# Shaping an antibody interface on a DUF493 domain

The surface this antibody covers combines the side chains of several β-strands, the loops beside them and a neighboring helical patch. It offers hydrophobic groups to lie against, charges to pair with and exposed backbone for hydrogen bonds. It belongs to a DUF493 domain-containing protein from Bdellovibrionota, and the sequence shown may be one domain of that protein.

Target: MNDKLKELLDNEYVWPAHYTFKFIVSSDRLGELVEILGNGVEVKESAKGNYVSVTLHAKMDSSDEVLELYKRAAVVKGVISL

Starting antibody Fv: VH: QVQLQESGPGLVKPSETLSLTCTVSGGSINGKYLEWGWIRQPPGKGLEWIGSIINTVWLEYNPSLKSRVTISVDTSKNQFSLKMNSMTAADTAVYYCARRYVGYFFPGGPLIFNGGWYWGQGTLVTVSS VL: QSALTQPPSVSGAPGQRVAISCTGSSANIGSDEGVHWYQQLPRTAPKLLIYGNSRRASGVPDRFSGSQSGTSASLVITGLQPEDEADYFCQSYDDSLDAHVFGTGTKVTVL

Predicted complex (target, then binder):
Amino acid sequence: MNDKLKELLDNEYVWPAHYTFKFIVSSDRLGELVEILGNGVEVKESAKGNYVSVTLHAKMDSSDEVLELYKRAAVVKGVISL
Amino acid sequence: QVQLQESGPGLVKPSETLSLTCTVSGGSINGKYLEWGWIRQPPGKGLEWIGSIINTVWLEYNPSLKSRVTISVDTSKNQFSLKMNSMTAADTAVYYCARRYVGYFFPGGPLIFNGGWYWGQGTLVTVSS
Amino acid sequence: QSALTQPPSVSGAPGQRVAISCTGSSANIGSDEGVHWYQQLPRTAPKLLIYGNSRRASGVPDRFSGSQSGTSASLVITGLQPEDEADYFCQSYDDSLDAHVFGTGTKVTVL
Repeated sequence: MNDKLKELLDNEYVWPAHYTFKFIVSSDRLGELVEILGNGVEVKESAKGNYVSVTLHAKMDSSDEVLELYKRAAVVKGVISL
Repeated sequence: QVQLQESGPGLVKPSETLSLTCTVSGGSINGKYLEWGWIRQPPGKGLEWIGSIINTVWLEYNPSLKSRVTISVDTSKNQFSLKMNSMTAADTAVYYCARRYVGYFFPGGPLIFNGGWYWGQGTLVTVSS
Repeated sequence: QSALTQPPSVSGAPGQRVAISCTGSSANIGSDEGVHWYQQLPRTAPKLLIYGNSRRASGVPDRFSGSQSGTSASLVITGLQPEDEADYFCQSYDDSLDAHVFGTGTKVTVL
């Protein structure tokens, strides 16, 4: 993640804060993403069922923590971070 | 700038299938964080979202239309298409293809809250016997 | 599907201020999607004016502004001009319907 994204997060949020993560991932890689995000994610299927959207509402202590979770999620091949 | 152009028949008989194509120029349909959609407007009435696809992989349809709608993408032609089965007079409308940016944060670019729709010119489809 | 509620019409003289309301629920206007606004001139495609509640699209004059509070949103046009006579629609995404939803539309008449 670049320094501009950290600045935008710090301008938008006062930490600690609740942050909503949204991802799109292929159905067959959902398990890999859930292993990173943990329990309590909300999962919705696309119309064809071969992709899912994954939502995590989490309390974050800093913009660095948000960026680190995005970085960890990015190791899942083909994941889209919304 | 990205341009959107609808093409297809202007007249469809009742019970038949509407088939429309949106040709994208000046940009790639494979662009990240993009939603490509179909929206219609009956004459003198409001706008109704039909369905859309995010990042060419995640399909979503209006639940009230879902049973008779199919949206597809042909990346080699830079196009996306709408098929709508079982057309009736109530389906007479101007049909638009449209595009928008999605996502709360957009890596590598300016911060974009979910953007609004940018529309093609629209094409009138009349359902008549 | 379910529409966001707008007044059917508003009017104003040139140079005046008009406001268009858009009323929904916490599932749509109150959600993270935000509210978007479109201008539709006769026999043309909608044109994006405002996205994300208050952000002006490129090339949109400062006299257009948007805001959102609770389950309602507003589009304000100041310095009303004859070319502003058009239909205006709000739009959001409804998390309970899993659908993009549009407002019922407001005709702005310039007197």

Residues are numbered sequentially along each chain, not by an antibody convention. All structures and binding outcomes here are computed, and none has been measured. Each mutant is built on the best design so far, called the reference, and compared with it.

## The CDR-H2 edge and the nearby light chain

The first mutant, heavy-chain L59F, ranks worse than the starting design. In CDR-H2, Leu59 makes a backbone-to-backbone hydrogen bond with target Ala47 and rests against target Lys48. Phenylalanine has the same backbone groups, but the mutant cannot be placed reliably on the target, so its contacts offer no explanation. The swap is dropped.

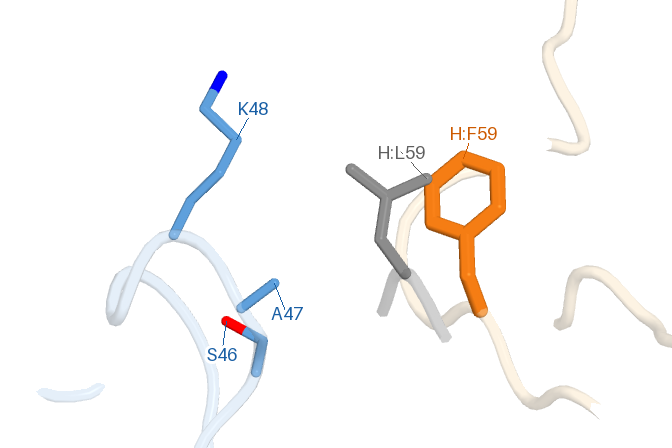
Heavy-chain L59F beside target Ser46, Ala47 and Lys48, with the old side chain in gray, the new one in orange and target residues in blue. In every panel, a dashed line is a polar contact in that particular model; the text counts only contacts that most of the models share.

With heavy-chain W58R/L111N, computed binding goes down. Trp58 of CDR-H2 spreads across target Ile24, Glu45, Ser46, Tyr51, Val52 and Ser53, while Leu111 of CDR-H3 meets target Leu8. Both swaps trade hydrophobic surface for polar groups, which plausibly costs packing. The new binding arrangement is uncertain, neither swap can be blamed separately, and neither is kept.

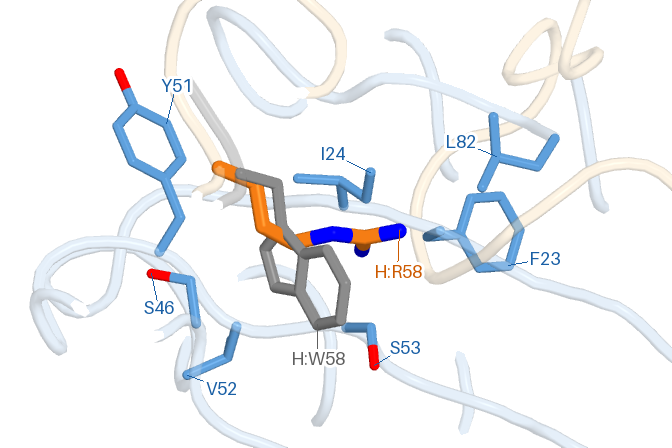
Heavy-chain W58R, overlaid on the reference pose, among target residues including Ile24, Ser46, Tyr51 and Ser53.

Light-chain D98N is predicted to boost binding. Asp98 in CDR-L3 forms a salt bridge with target Lys44, whereas Asn98 hydrogen-bonds to that lysine and lies against it. A neutral amide of nearly the same shape may keep the polar contact while being easier to strip of water. This mutant becomes the reference.

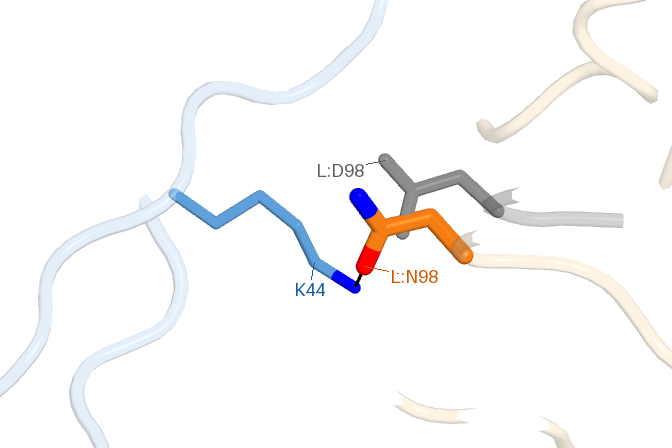
Light-chain D98N next to target Lys44.

Heavy-chain Y61R makes the modelled interaction far weaker. Tyr61 in CDR-H2 leans on target Ala47, a small nonpolar loop residue. A flexible, charged arginine is probably a poor substitute for the ring there, although no dependable model of the complex confirms this. Tyr61 stays.

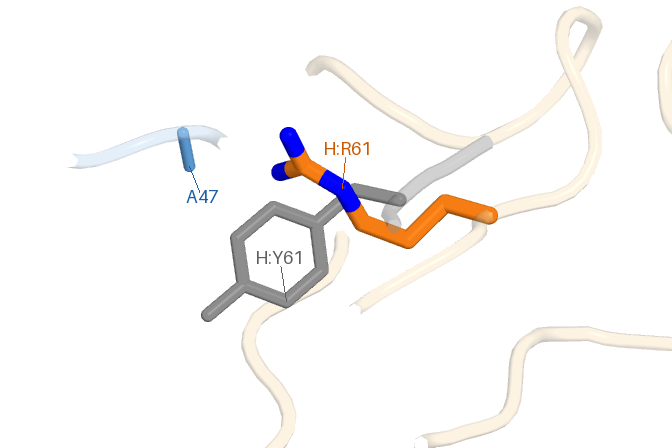
Heavy-chain Y61R next to target Ala47.

The next mutant combines heavy-chain L59T with light-chain D32S and ranks far worse. In the reference, heavy-chain Leu59 has backbone hydrogen bonds to target Ser46 and Ala47 and sits against the alanine. Light-chain Asp32, in CDR-L1, touches and hydrogen-bonds to target Thr20. A β-branched threonine might disturb the backbone pairing, or the shorter serine might fall short of its partner. With the mutant's placement unresolved, these possibilities cannot be separated, and both swaps are discarded.

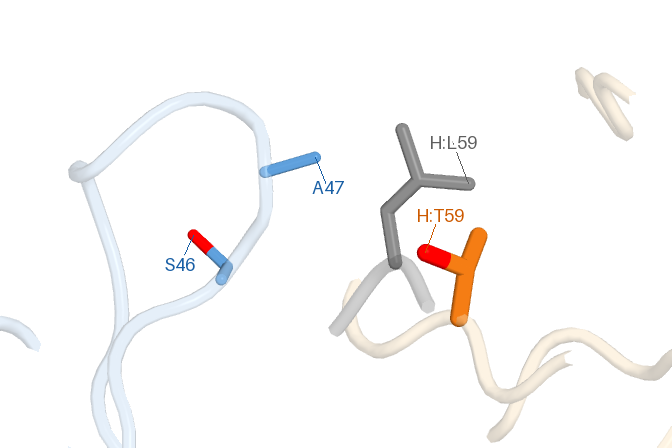
Heavy-chain L59T beside target Ser46 and Ala47.

## The strand face and the target's C-terminal end

Heavy-chain I54M is predicted to diminish binding. Ile54 of CDR-H2 meets target Ile24 on a strand. Methionine is also hydrophobic, but it is longer and more flexible, so a compact branched shape may matter here. That remains an inference, since the mutant has no trustworthy bound structure. The reference is unchanged.

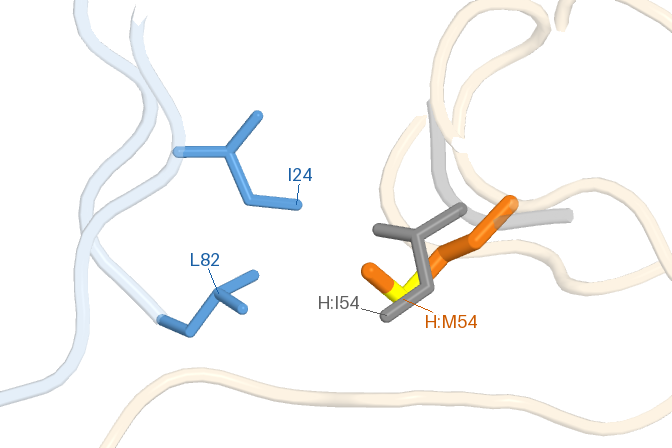
Heavy-chain I54M near target Ile24 and Leu82.

For heavy-chain G103A, computed binding goes down sharply. Gly103 in CDR-H3 only grazes target Leu82, too little contact to explain the loss, and the alanine mutant cannot be positioned with confidence. There may be no room for a methyl group, or the loop may need a backbone conformation that favors glycine. Gly103 is retained.

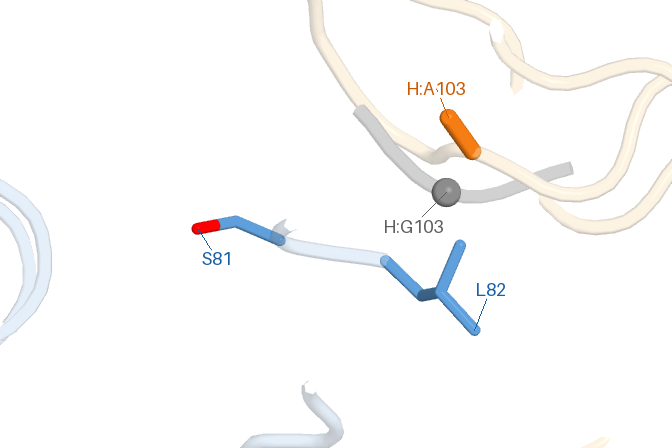
Heavy-chain G103A near target Ser81 and Leu82.

Heavy-chain L59F/F113R ranks far better and becomes the reference. Phe59 preserves the backbone hydrogen bonds to target Ser46 and Ala47 and lies against both Ala47 and Lys48. In CDR-H3, Phe113 contacts target Glu12, whereas its replacement Arg113 rests on target Tyr19, hydrogen-bonds to it and also bonds to the backbone of target Thr20 and Leu82. Elsewhere, heavy-chain framework residue Ile71 gains a backbone hydrogen bond to target Lys48.

Arginine's reach and hydrogen-bond donors suit exposed backbone, and L59F alone ranks worse in the starting design, so it is tempting to credit Arg113. However, F113R is not tested alone, and the background now includes light-chain Asn98. The gain can be assigned only to the pair.

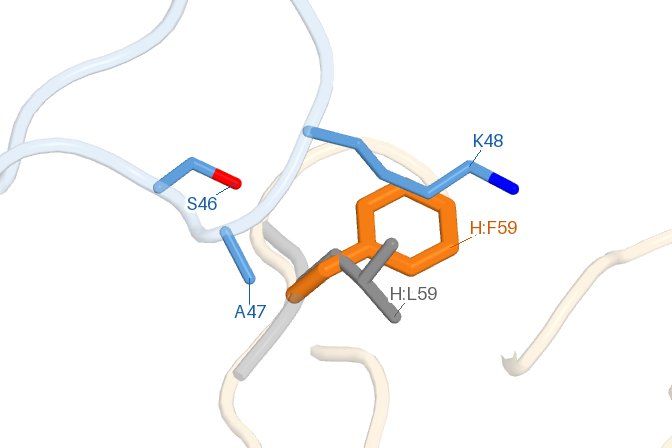
Heavy-chain L59F, as part of L59F/F113R, beside target Ser46, Ala47 and Lys48.

With heavy-chain W58F, the modelled interaction gets stronger. Trp58 in the reference covers target Ile24, Lys44, Ser46, Tyr51, Val52 and Ser53. Phe58 keeps all of these and adds target Glu45, while a salt bridge appears between light-chain Glu33 and target Lys22. The smaller ring may let the antibody settle more closely onto the strands while still covering them. The swap is carried forward.

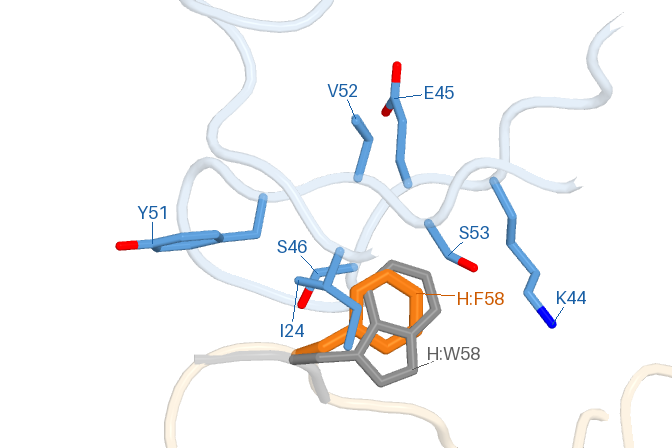
Heavy-chain W58F against target Ile24, Lys44 to Ser46 and Tyr51 to Ser53.

At the same position, heavy-chain F58V is predicted to diminish binding greatly. The broad contact of Phe58 with the target's strands gives way to a complex with no reliable geometry. Valine is hydrophobic but probably too short to span the patch that a flat ring covers. Phe58 remains in the reference.

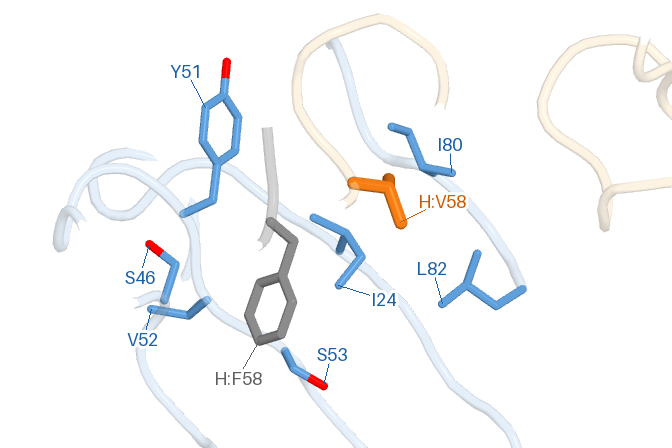
Heavy-chain F58V among target residues including Ile24, Ser46, Tyr51 and Ser53.

## The light-chain loops, CDR-H1 and the helical patch

Light-chain D95S leaves computed binding about the same. Asp95 in CDR-L3 makes only glancing contact with target Lys22, and Ser95 has no persistent partner. Opposite charges in loose proximity seem to contribute little here. The swap is not adopted.

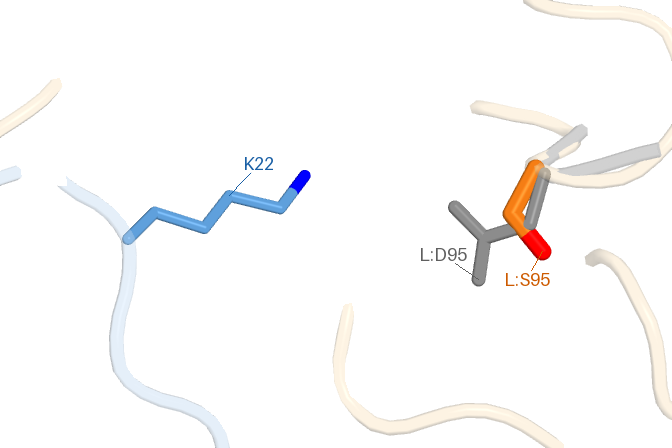
Light-chain D95S near target Lys22.

Light-chain R55Y ranks about level with the reference. Arg55 in CDR-L2 forms a salt bridge with target Glu12 on a helix, while Tyr55 merely brushes target Leu8 and Glu12. The bridge appears dispensable, perhaps because water competes well for both charges. The reference keeps Arg55.

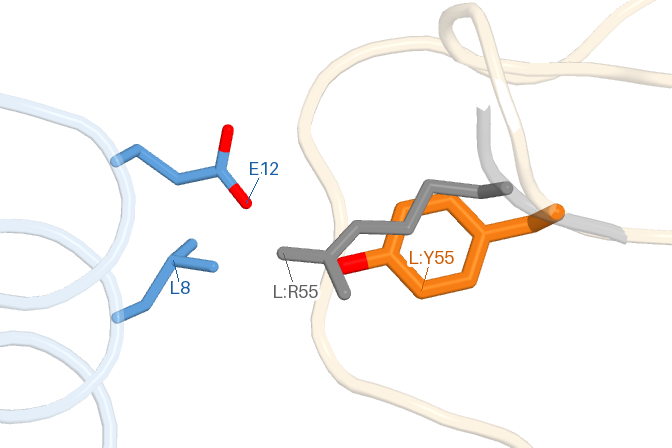
Light-chain R55Y near target Leu8 and Glu12.

Heavy-chain Y33N has little effect on the modelled interaction. Tyr33 in CDR-H1 lies against target Ile80, and Asn33 instead hydrogen-bonds to the backbone of target Ser81. The salt bridge from light-chain Glu33 to target Lys22 also disappears. The new bond may roughly offset these losses, and the mutant is set aside.

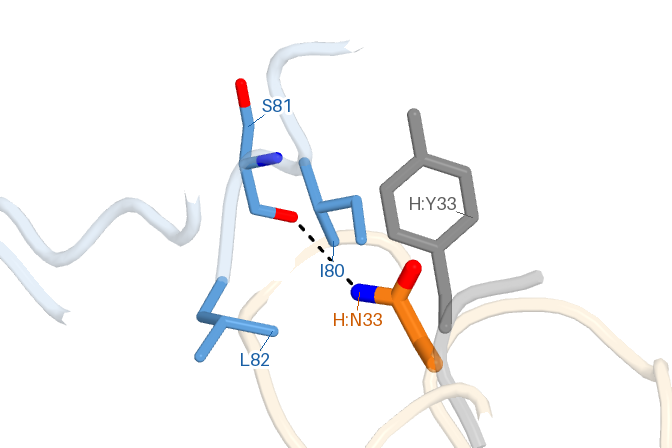
Heavy-chain Y33N beside target Ile80, Ser81 and Leu82.

After heavy-chain F105P, predicted binding is essentially unchanged. Phe105 in CDR-H3 touches target Leu5, Tyr70 and Ser81. Pro105 retains only the Leu5 contact, and light-chain Glu33 again loses its bridge to target Lys22. The contacts do not explain this tolerance, though proline might compensate by stiffening the loop. Phe105 stays.

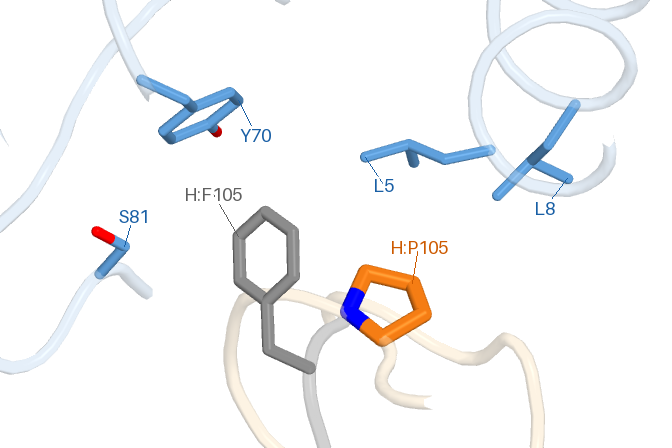
Heavy-chain F105P near target Leu5, Leu8, Tyr70 and Ser81.

Heavy-chain L34I ranks much like the reference. Neither leucine nor isoleucine at this CDR-H1 position makes lasting contact with the target, which is consistent with a conservative swap having little effect. It is not carried forward.

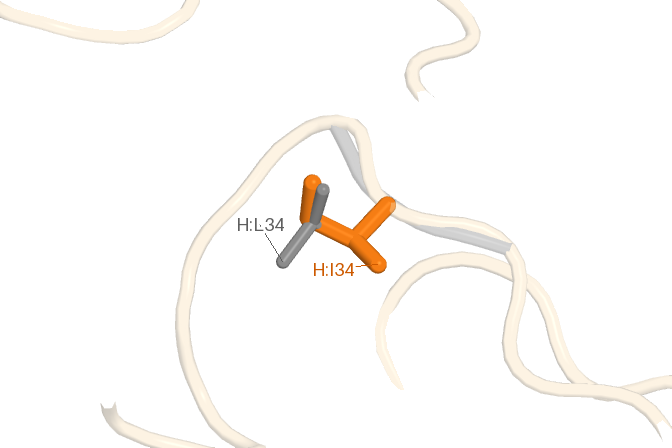
Heavy-chain L34I, with no target residue close enough to be drawn.

With light-chain E33S, computed binding holds roughly steady. Glu33 in CDR-L1 pairs with target Lys22, whereas Ser33 finds no stable contact. The hydrogen bond from light-chain Tyr93 to target Lys44 is lost as well. As with heavy-chain Y33N and F105P, the Lys22 bridge goes without evident cost, so it is unlikely to account for the predicted gain from heavy-chain W58F. The reference stands.

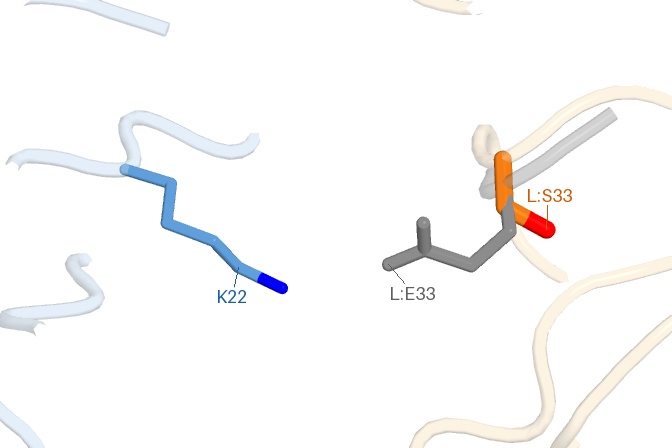
Light-chain E33S near target Lys22.

## The interface as a whole

The best design overall carries heavy-chain W58F/L59F/F113R and light-chain D98N. It ranks far better than the starting design, and its interface is predicted with confidence.

Final design: VH: QVQLQESGPGLVKPSETLSLTCTVSGGSINGKYLEWGWIRQPPGKGLEWIGSIINTVFFEYNPSLKSRVTISVDTSKNQFSLKMNSMTAADTAVYYCARRYVGYFFPGGPLIRNGGWYWGQGTLVTVSS VL: QSALTQPPSVSGAPGQRVAISCTGSSANIGSDEGVHWYQQLPRTAPKLLIYGNSRRASGVPDRFSGSQSGTSASLVITGLQPEDEADYFCQSYDDSLNAHVFGTGTKVTVL

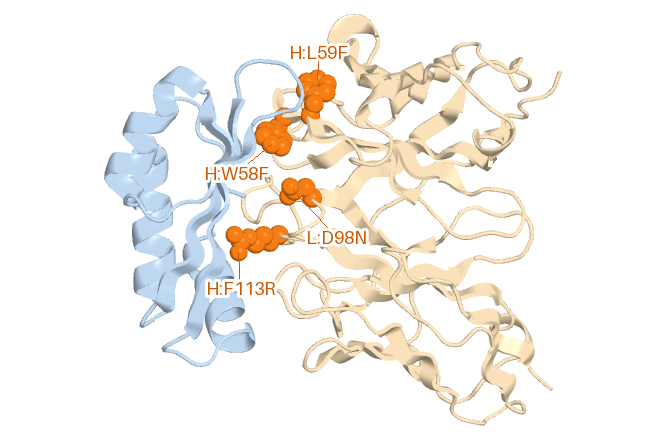
The whole final complex, with the target in pale blue, the antibody in pale orange and the side chains that differ from the start as orange spheres.

The predictions favor a binder anchored by heavy-chain CDR-H2. Position 58 calls for an aromatic ring over target Ile24 and Tyr51 to Ser53, with phenylalanine ahead of tryptophan. Beside it, branched heavy-chain Ile54 suits target Ile24, and the ring of heavy-chain Tyr61 suits target Ala47. Heavy-chain position 59 pairs its backbone with that same target loop, and phenylalanine is favored there only in the design that also has heavy-chain Arg113, which reaches target Tyr19 and nearby backbone. The predictions also prefer glycine at heavy-chain 103 and a neutral amide at light-chain 98, facing target Lys44.

The swaps to avoid on the heavy chain are, above all, valine at 58, arginine at 61 and alanine at 103, followed by methionine at 54. Polar replacements at heavy-chain 58, 59 and 111 and serine at light-chain 32 are suspect, though seen only in pairs. The charged contacts with target Glu12 and Lys22, and the rings at heavy-chain 33 and 105, can each be given up with little predicted change, so they offer the most freedom for redesign.